# Study guide: a nanobody against a fungal adenosine 5'-monophosphoramidase

The target is adenosine 5'-monophosphoramidase from a fungus, possibly one domain of it. The binder is a nanobody, numbered straight along its chain rather than by an antibody scheme. All structures and binding outcomes here are computed estimates, and none has been measured.

Target sequence: MKVFESDKTYAFLDINPLSYGHALVIPKYHGAKLTDVPDEHLEELLPVASRIAKATGSENFNILQNNGRIAHQVVDHVHVHMIPKPNEEEGLGVGWPQQQGNKEKLTKLQEEIKSKI

Starting design: QVQLQESGGGLVQAGGSLRLSCAASGNIFDAMLMGWYRQAPGKERELVAGIFVLDFAVYADSVKGRFTISRDNAKNTVYLQMNSLKPEDTAVYYCAVQRGSLGYSDEDYAYWGQGTQVTVSS

The predicted pose of the binder on its target:
């Protein structure tokens, strides 16, 4: 069920979808996690996912990319899900277990991140 | 329930070739990825070649151009053709079938074979 292919990118419909129109967008370059794939092979992923969402007529949808087993990555090759959300029952279900923020810790984290990127 | 049986491993000199086979029992028609992993002593298991639904194949950089993954749906079998073998390719090779793109438990992630040893001598 291929829907897109370029030199760097391949996209196809999921045969076990969470909702009608659930698609996967993958780089042809192999990396298990997002951080293992060079930027040039990531550049098309979101644009292609957006075009597919538009083509399916999805007003509401999720973009999901999981990295690591406890983050629910099942396939050990980077893949971006586009998952239509046609109503509250179908599509991706999410939980939002928020944590209490701490401004001092967040400021320290901000400085650390900025120094490393 | 899917059971996987690898064959075709062995000892080979550098520059040589081997063909690994993975015969599946059970339904694998809904598999997201059928692939070959390897694990060398002291190293983590890595995907070396995988074939997605609709026969799109991916390869680790270390094996590109030397290894070819293929499948025969009529025989319910996945193959790994390994050419121009190097001592660095020495590992236990595992066949895996990953049914879905998402899962809730370890049992949803993959079915694994027991592995086949590949040893490449210099």
């Amino acid at each position: 069920m291929k829907v897109f292919e370029s030199d760097k990118t391949y996209a196809f419909l999921d045969i076990n979808p969470l909702s009608y129109g659930h698609a996967l967008v993958i780089p042809k370059y192999h990396g298990a996690k997002l951080t293992d794939v060079p930027d040039e092979h990531l550049e098309e992923l979101l644009p292609v996912a957006s075009r597919i969402a538009k083509a399916t007529g999805s007003e509401n949808f999720n973009i999901l990319q999981n990295n690591g087993r406890i983050a629910h990555q099942v396939v050990d090759h980077v893949h971006v899900h586009m998952i239509p959300k046609p109503n509250e029952e179908e599509g991706l279900g999410v939980g939002w277990p928020q944590q209490q923020g701490n401004k001092e810790k967040l400021t320290k984290l901000q400085e650390e991140i900025k120094s490393k990127i | 329930q899917v059971q996987l049986q690898e064959s075709g491993g062995g000892l080979v000199q550098a520059g040589g070739s081997l063909r690994l086979s993975c015969a599946a029992s059970g339904n694998i028609f809904d598999a997201m990825l059928m692939g070959w992993y390897r694990q060398a002593p002291g190293k983590e298991r890595e995907l070396v070649a995988g074939i997605f639904v609709l026969d799109f194949a991916v390869y680790a950089d270390s094996v590109k151009g030397r290894f070819t993954i293929s499948r025969d749906n009529a025989k319910n079998t996945v193959y790994l053709q390994m050419n121009s073998l190097k001592p660095e390719d020495t590992a236990v090779y595992y066949c895996a079938v990953q049914r879905g793109s998402l899962g809730y438990s370890d049992e949803d992630y993959a079915y694994w074979g027991q592995g086949t040893q590949v040893t490449v001598s210099s």

In the starting model, the nanobody sits on a largely nonpolar patch of the target edged with charged and polar groups. Its CDR2 supplies much of the greasy contact: Phe52 lies against the target's Phe12, Ile26, Val75 and His77, Phe56 against Tyr10, Ile26 and Lys28, and Leu54 against Met1 and Lys2. From CDR1, Met32 and Leu33 both meet Val75. In CDR3, the Gln98 side chain hydrogen-bonds to the backbone of Val74, Ser101 hydrogen-bonds to Asp14, Leu102 nestles by Leu18 and His81, and Tyr109 lies over Arg69 and Val74. Framework residues Tyr37 and Asp61 hydrogen-bond to the target's Asp76 and Tyr29.

Each mutant below is compared with the running best, which at first is the starting design.

1. Two swaps arrive together: Phe29 to Ala in CDR1 and Gly103 to His in CDR3. Phe29 has no steady contact with the target, and Gly103 only grazes the target's His72 and Val74. Determine whether this mutant retains, exceeds, or falls short of the binding of the running best.
Prediction: Retains it, so neither swap is kept. Ala29 still touches nothing steadily, while His103 now rests against Val74, as does Gln98. The likely reading is that a little extra contact at this edge adds no real strength.

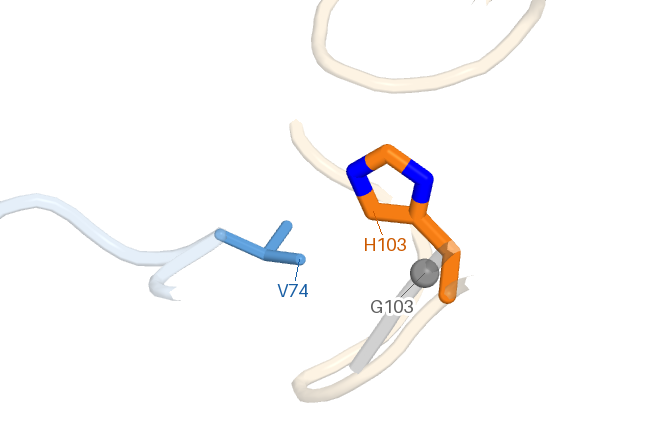
Close-up of the binder's Gly103 to His swap, with the old side chain in gray, the new one in orange and the target's Val74 in blue. Throughout, dashed lines are the polar contacts of just the one model drawn; the text counts only contacts that most of the models share.

2. The swap is Gln98 to Tyr, early in CDR3. The Gln98 side chain holds a hydrogen bond to the backbone of the target's Val74. Which better describes the mutant: a stronger binder than the running best, or a weaker one?
Prediction: Neither; it is expected to bind equivalently, and Gln98 stays. Tyr98 loses the hydrogen bond but lies against Val74 and Val75. Nearby, the backbone of Arg99 gains a hydrogen bond to the target's Asn16, and Met32 leaves Val75. Aromatic packing probably makes up for the lost polar contact.

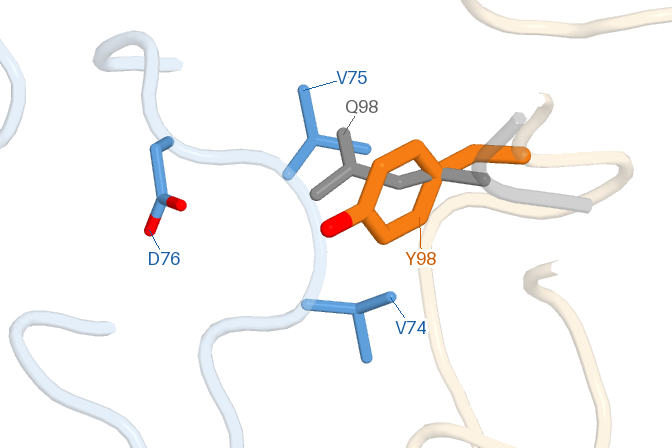
Close-up of the binder's Gln98 to Tyr swap, with the target's Val74, Val75 and Asp76.

3. Asp30 to Thr in CDR1 is paired with Phe56 to Tyr in CDR2. Asp30 lightly brushes the target's Ile15 and Asn16; Phe56 covers Tyr10, Ile26 and Lys28. Would this pair be a step backward for the binder?
Prediction: No, more like standing still, and the running best is unchanged. Thr30 settles against Ile15. Tyr56 keeps all three of Phe56's contacts and adds a side-chain hydrogen bond to the backbone of Lys28. Tyr preserves the aromatic bulk, which may be why little changes.

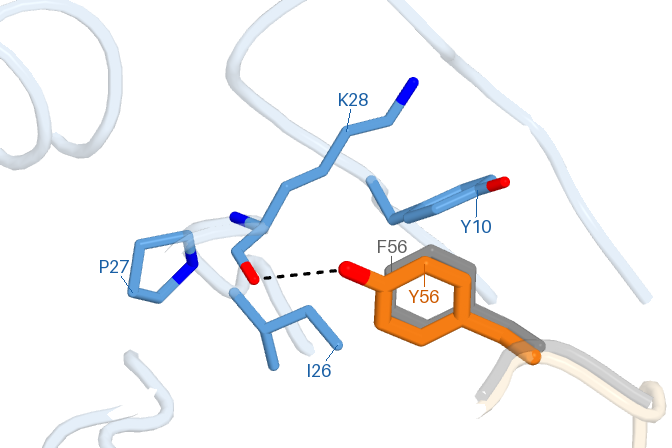
Close-up of the binder's Phe56 to Tyr swap, with the target's Tyr10, Ile26, Pro27 and Lys28.

4. Val53 to Pro in CDR2 comes with Gly100 to Asp in CDR3. Val53 leans on the target's Phe12, and Gly100 makes only glancing contact with Val74 and Val75. Is this pair a neutral change as far as binding goes?
Prediction: No, it's beneficial, and both swaps are carried forward. Pro53 stays on Phe12, and its backbone hydrogen-bonds to the target's Tyr10. Asp100 lies against Asp14, a like charge. Met32 trades Phe12 for His79, Gln98 adds packing against Val74 and Val75, and Ser101 gives up Asp14 and Leu24. The stiffness of proline may help hold the loop, but the two swaps cannot be separated.

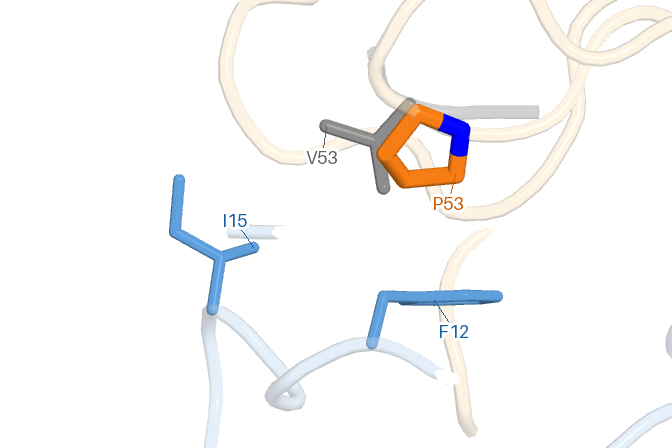
Close-up of the binder's Val53 to Pro swap, with the target's Phe12 and Ile15.

5. Leu33 to Tyr in CDR1 joins Tyr109 to Leu in CDR3. Leu33 sits on the target's Val75, while Tyr109 now has only slight contact with Val74. Determine whether this mutant retains, exceeds, or falls short of the binding of the running best.
Prediction: Falls short of it, so both swaps are dropped. Tyr33 still meets Val75, Leu109 fits against Val74, and Asp100 gains a hydrogen bond to the target's His81. Asp61 loses its packing against Tyr29. These contacts do not explain the drop, nor show which swap is to blame.

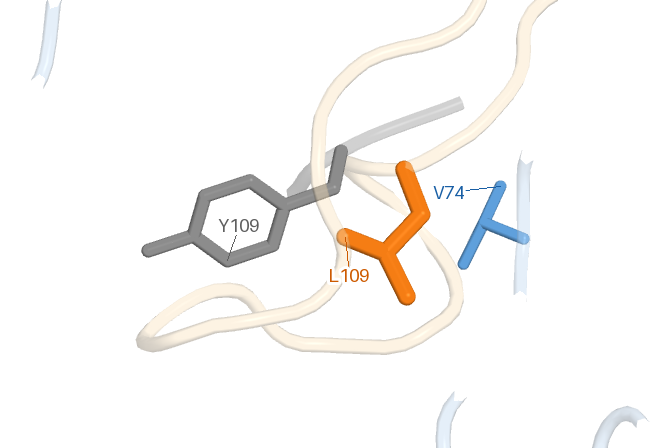
Close-up of the binder's Tyr109 to Leu swap, with the target's Val74.

6. The swap is Phe52 to Asn in CDR2. Phe52 is buried among the target's Phe12, Ile26, Val75 and His77. Which better describes the mutant: a stronger binder than the running best, or a weaker one?
Prediction: A far weaker one, and Phe52 stays. The model gives no reliable placement for the mutant, so its contacts cannot be read. Asn is small and polar, and probably cannot replace a large aromatic ring on this nonpolar surface.

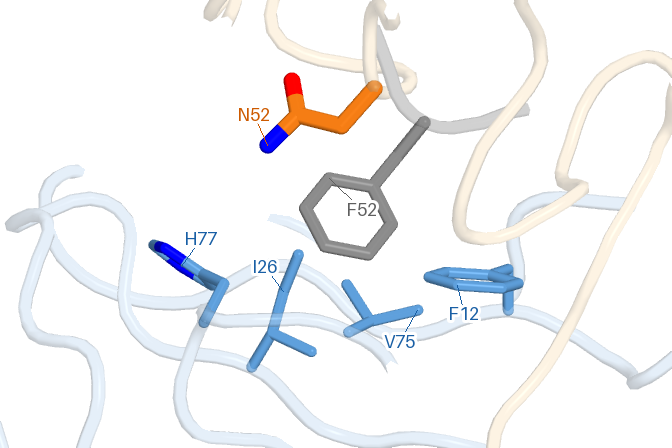
Close-up of the binder's Phe52 to Asn swap, with the target's Phe12, Ile26, Val75 and His77.

7. Two CDR3 swaps come together: Arg99 to Glu and Asp106 to Thr. Arg99 skims the target's Val74 and Val75; Asp106 forms a salt bridge with Arg69. Would this pair be a step backward for the binder?
Prediction: Yes, binding is expected to worsen, and neither swap is kept. Glu99 still skims Val74, but Thr106 has no steady contact, and Met32 loses His79. Losing the charge pair with Arg69 is a plausible cause, though the part played by Glu99 is unresolved.

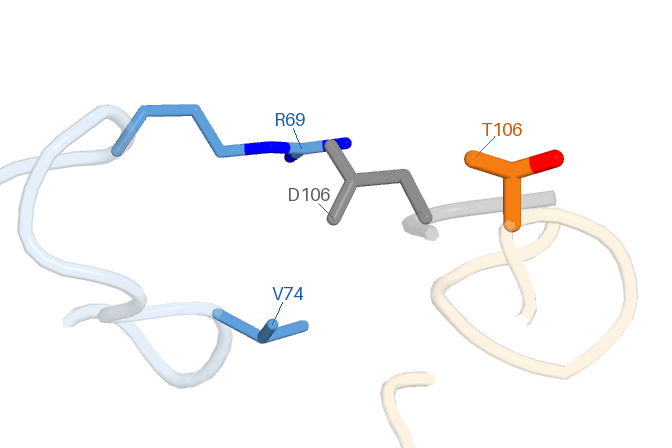
Close-up of the binder's Asp106 to Thr swap, with the target's Arg69 and Val74.

8. This mutant has three swaps: Phe29 to Tyr in CDR1, with Tyr109 to Leu and Ala110 to Asp in CDR3. Phe29 just reaches the target's Ile15, and both Tyr109 and Ala110 just reach Val74. Is the trio a neutral change as far as binding goes?
Prediction: No, it's beneficial, and all three are carried forward. Tyr29 lies against Ile15, Leu109 against Val74, and Asp110 forms a salt bridge with Arg69 while also resting on Val74. Tyr37 shifts its hydrogen bond from the side chain of Asp76 to its backbone. The new opposite-charge pair is a likely contributor, but the trio shares the credit.

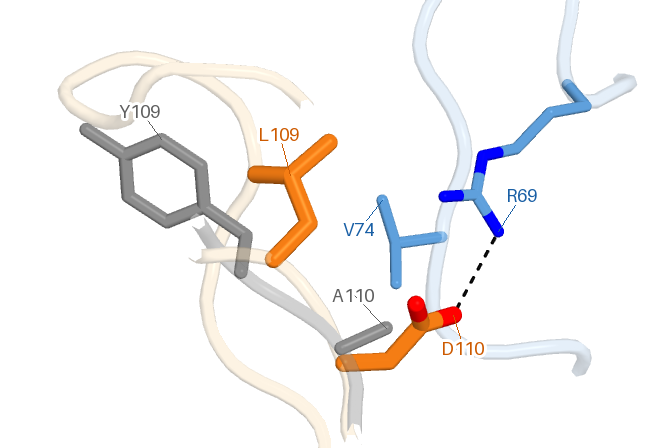
Close-up of the binder's Tyr109 to Leu and Ala110 to Asp swaps, with the target's Arg69 and Val74.

9. The new Asp110, with its salt bridge to the target's Arg69 and its contact with Val74, is now changed alone: Asp110 to Tyr. Determine whether the mutant retains, exceeds, or falls short of the binding of the running best.
Prediction: Falls short of it, so Asp110 stays. Tyr110 covers Arg69 and Val74 and hydrogen-bonds to the backbone of Val74, but Gln98 loses its own hydrogen bond there. Met32 moves from His79 to Phe12, and Ser101 gains a hydrogen bond to Asp14. The lost charge pair probably outweighs the added contact.

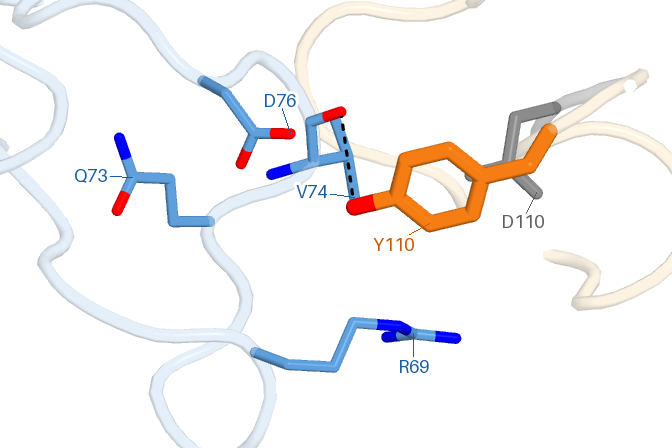
Close-up of the binder's Asp110 to Tyr swap, with the target's Arg69, Gln73, Val74 and Asp76.

10. The swap is Phe56 to Glu in CDR2, where Phe56 covers the target's Tyr10, Ile26 and Lys28. Which better describes the mutant: a stronger binder than the running best, or a weaker one?
Prediction: Neither; it is modelled as binding equivalently, and Phe56 stays. Glu56 keeps only Tyr10 and sits near the target's Glu5, a like charge. Nothing in these contacts explains why the loss is tolerated.

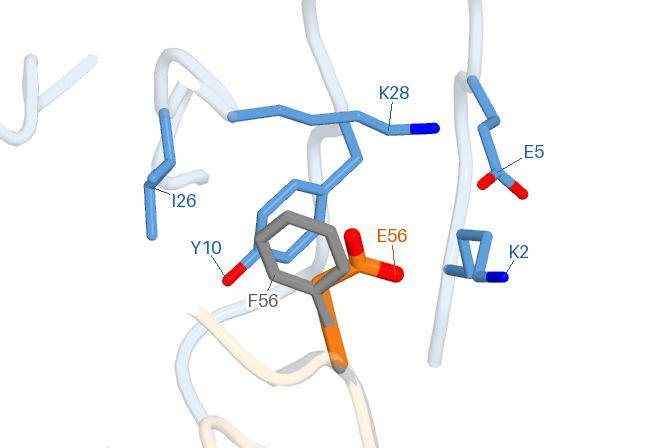
Close-up of the binder's Phe56 to Glu swap, with the target's Lys2, Glu5, Tyr10, Ile26 and Lys28.

11. The same position is tried again, now Phe56 to Val, with the same three target residues at stake. Would this swap be a step backward for the binder?
Prediction: Yes, binding is expected to worsen, and Phe56 stays. Val56 reaches only Tyr10. Its small size may leave the surface poorly covered, but Glu56 gives up the same contacts without a penalty, so lost packing is not a full explanation.

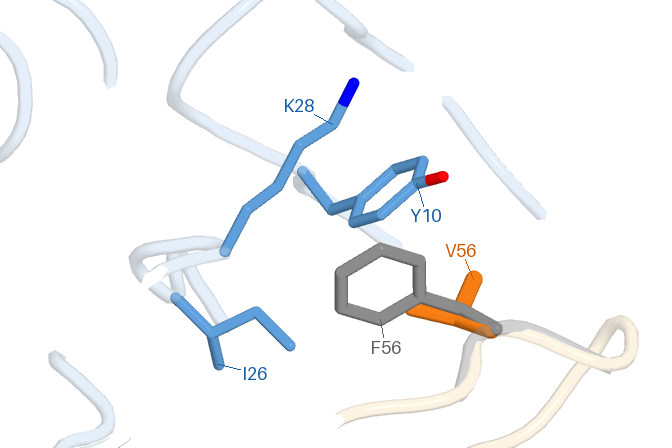
Close-up of the binder's Phe56 to Val swap, with the target's Tyr10, Ile26 and Lys28.

12. Leu33 to Ile in CDR1 is paired with Ser101 to His in CDR3. Leu33 rests on the target's Val75. Ser101 now hydrogen-bonds through its side chain to the backbone of His72 and touches Val74. Is this pair a neutral change as far as binding goes?
Prediction: No, it's detrimental, and both swaps are dropped. Ile33 keeps Val75, and His101 hydrogen-bonds to His72 while lying against it and Val74. Tyr37 loses its hydrogen bond to the backbone of Asp76. That loss may matter, but the contacts do not settle the cause.

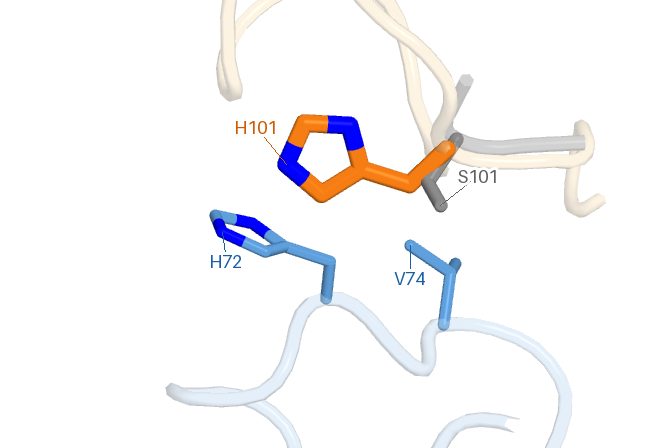
Close-up of the binder's Ser101 to His swap, with the target's His72 and Val74.

13. The swap is Leu54 to Gly in CDR2. Leu54 lies against the target's Met1 and Lys2. Determine whether the mutant retains, exceeds, or falls short of the binding of the running best.
Prediction: Exceeds it, and Gly54 is carried forward. Gly54 makes only faint contact with Tyr10, while Asp100 settles against Asp14. The contacts alone do not account for the gain; perhaps the flexibility of glycine lets the loop sit more comfortably.

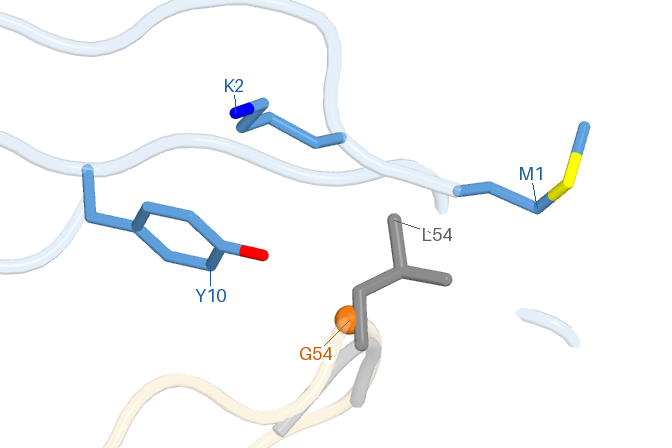
Close-up of the binder's Leu54 to Gly swap, with the target's Met1, Lys2 and Tyr10.

14. Phe52 to Leu in CDR2 comes with Leu102 to Tyr in CDR3. Phe52 still fills the space among the target's Phe12, Ile26, Val75 and His77, and Leu102 lies against Leu18, Leu64 and His81. Which better describes the mutant: a stronger binder than the running best, or a weaker one?
Prediction: A weaker one, so both swaps are dropped. Leu52 scarcely meets Ile26. Tyr102 gains a hydrogen bond to Asp14 and contact with His22 but loses Leu64. Asp100 moves from Asp14 to His79, and Ser101 loses His72 and Val74. The missing aromatic ring at 52 is a likely cost, though the pair is not separated.

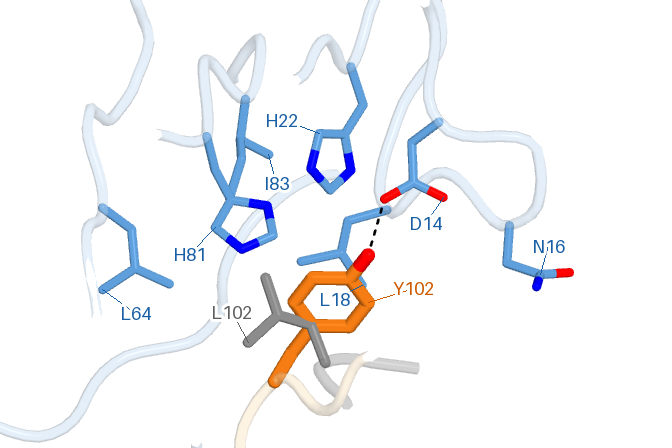
Close-up of the binder's Leu102 to Tyr swap, with the target's Asp14, Asn16, Leu18, His22, Leu64, His81 and Ile83.

15. Three swaps come together: Gly54 to Lys and Tyr59 to His in CDR2, and Tyr104 to Asp in CDR3. Gly54 and Tyr59 have only slight contact, with the target's Tyr10 and His30 respectively. Tyr104 hydrogen-bonds to Asn16 and lies against it. Would this trio be a step backward for the binder?
Prediction: Yes, binding is expected to worsen, and none is kept. Lys54 grazes Met1, Lys2 and Tyr10, His59 still grazes His30, and Asp104 holds nothing steadily. Ser101 exchanges its bond to the His72 backbone for Asp14 and Leu24. Losing Tyr104's grip on Asn16 is the clearest deficit, but not a proven cause.

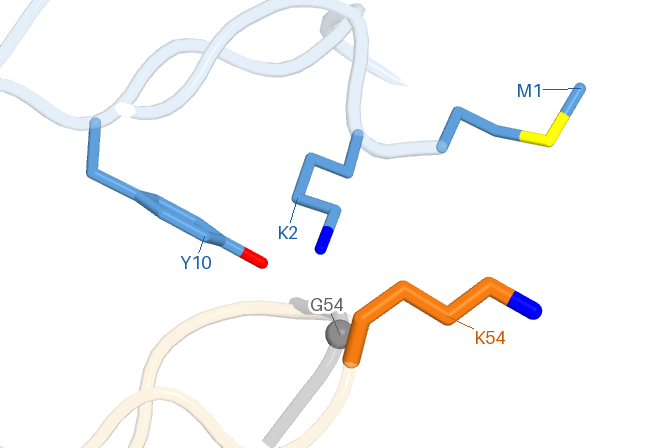
Close-up of the binder's Gly54 to Lys swap, with the target's Met1, Lys2 and Tyr10.

16. The swap is Phe56 to Leu, at the CDR2 position that covers the target's Tyr10, Ile26 and Lys28. Is it a neutral change as far as binding goes?
Prediction: Yes, neutral, and Phe56 stays. Leu56 keeps all three contacts, while Asp30's hydrogen bond to Asn16 passes from its side chain to its backbone. Leu is probably large and greasy enough to cover the same surface.

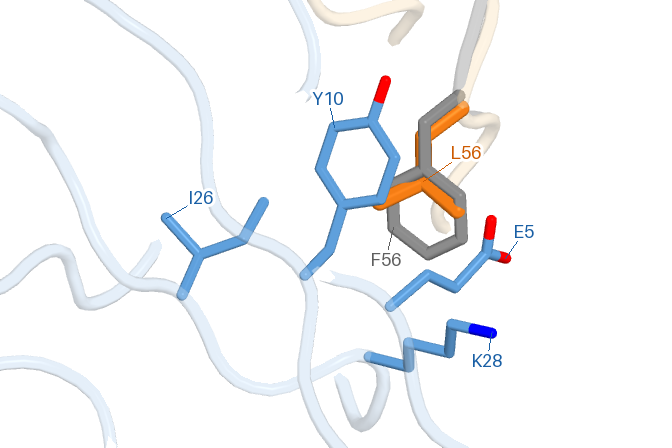
Close-up of the binder's Phe56 to Leu swap, with the target's Glu5, Tyr10, Ile26 and Lys28.

17. This mutant combines Phe52 to Val in CDR2 with Gln98 to Trp and Asp110 to Tyr in CDR3. Phe52 has its four target neighbors, Phe12, Ile26, Val75 and His77; Gln98 hydrogen-bonds to the Val74 backbone and lies on Val74 and Val75; Asp110 pairs with Arg69. Determine whether the mutant retains, exceeds, or falls short of the binding of the running best.
Prediction: Falls far short of it, so all three are dropped. The binder shifts on the target. Val52 meets only Tyr10 and Phe12, Trp98 keeps all of Gln98's contacts, and Tyr110 finds no steady partner. Met32 leaves Leu24 and Val75 for Asp14 and Ile15. Lost aromatic bulk at 52 and lost charge at 110 probably both hurt, in unknown shares.

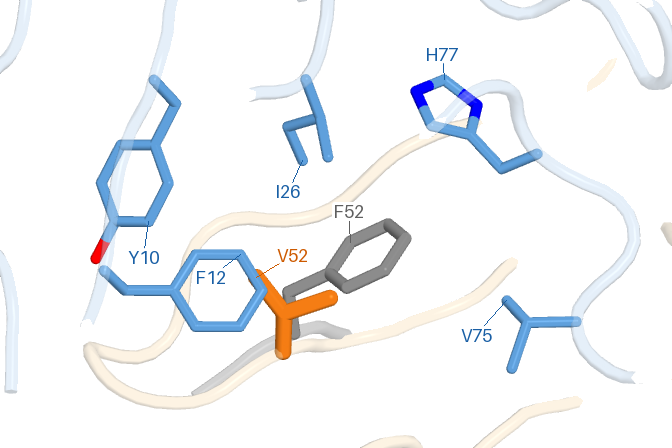
Close-up of the binder's Phe52 to Val swap, with the target's Tyr10, Phe12, Ile26, Val75 and His77.

18. The swap is Leu33 to Trp in CDR1, where Leu33 rests on the target's Val75. Which better describes the mutant: a stronger binder than the running best, or a weaker one?
Prediction: A far weaker one, and Leu33 stays. Trp33 still meets Val75, but Tyr37 loses both its hydrogen bond to and its packing against Asp76, and Asp30 trades its hydrogen bond to Asn16 for contact with Ile15. The much larger side chain probably crowds its surroundings.

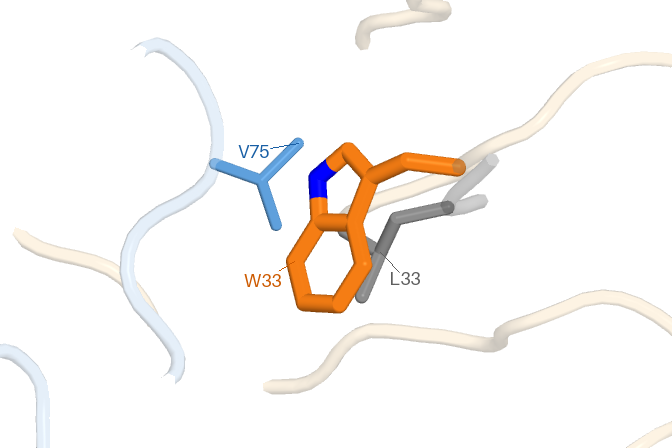
Close-up of the binder's Leu33 to Trp swap, with the target's Val75.

The overall best is therefore the mutant from question 13. It carries Phe29 to Tyr, Val53 to Pro, Leu54 to Gly, Gly100 to Asp, Tyr109 to Leu and Ala110 to Asp, and is predicted to bind far better than the starting design.

Final design: QVQLQESGGGLVQAGGSLRLSCAASGNIYDAMLMGWYRQAPGKERELVAGIFPGDFAVYADSVKGRFTISRDNAKNTVYLQMNSLKPEDTAVYYCAVQRDSLGYSDEDLDYWGQGTQVTVSS

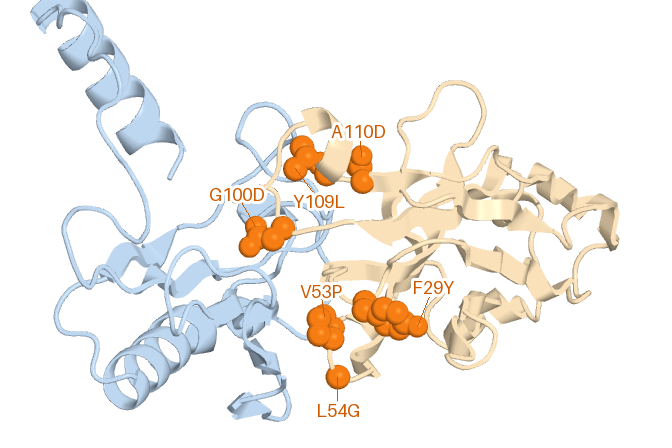
The whole final complex, with the target in pale blue, the binder in pale orange, and the side chains that differ from the start as orange spheres.

What does this target want from a binder? The predictions favor a large aromatic side chain at binder position 52, set among the target's Phe12, Ile26, Val75 and His77. Asn there is far worse, and Leu and Val appear only in losing combinations. At 33, Leu is favored over Val75: Trp is far worse alone, and Tyr and Ile each sit in a losing pair. Position 56 is more forgiving, since Phe, Tyr, Leu and Glu come out about even, and only Val is worse.

Near the target's Arg69, an acidic side chain is favored. Asp110 beats Tyr in a direct comparison, and losing Asp106 from an earlier design coincides with weaker predicted binding. At 98, Gln and Tyr look interchangeable in the starting design, while Trp is seen only in a losing trio. Leu102 against the target's Leu18, Leu64 and His81, and Tyr104 against Asn16, are worth keeping, though their replacements are never tested alone.

In CDR2, Gly54 is favored over Leu, so more contact is not always better; Lys54 appears only in a losing trio. Pro53 and Asp100 help as a pair, as do Tyr29, Leu109 and Asp110 as a trio, without showing how much each gives. The things to avoid are shrinking or polarizing position 52, overfilling position 33, and removing the negative charge that faces Arg69.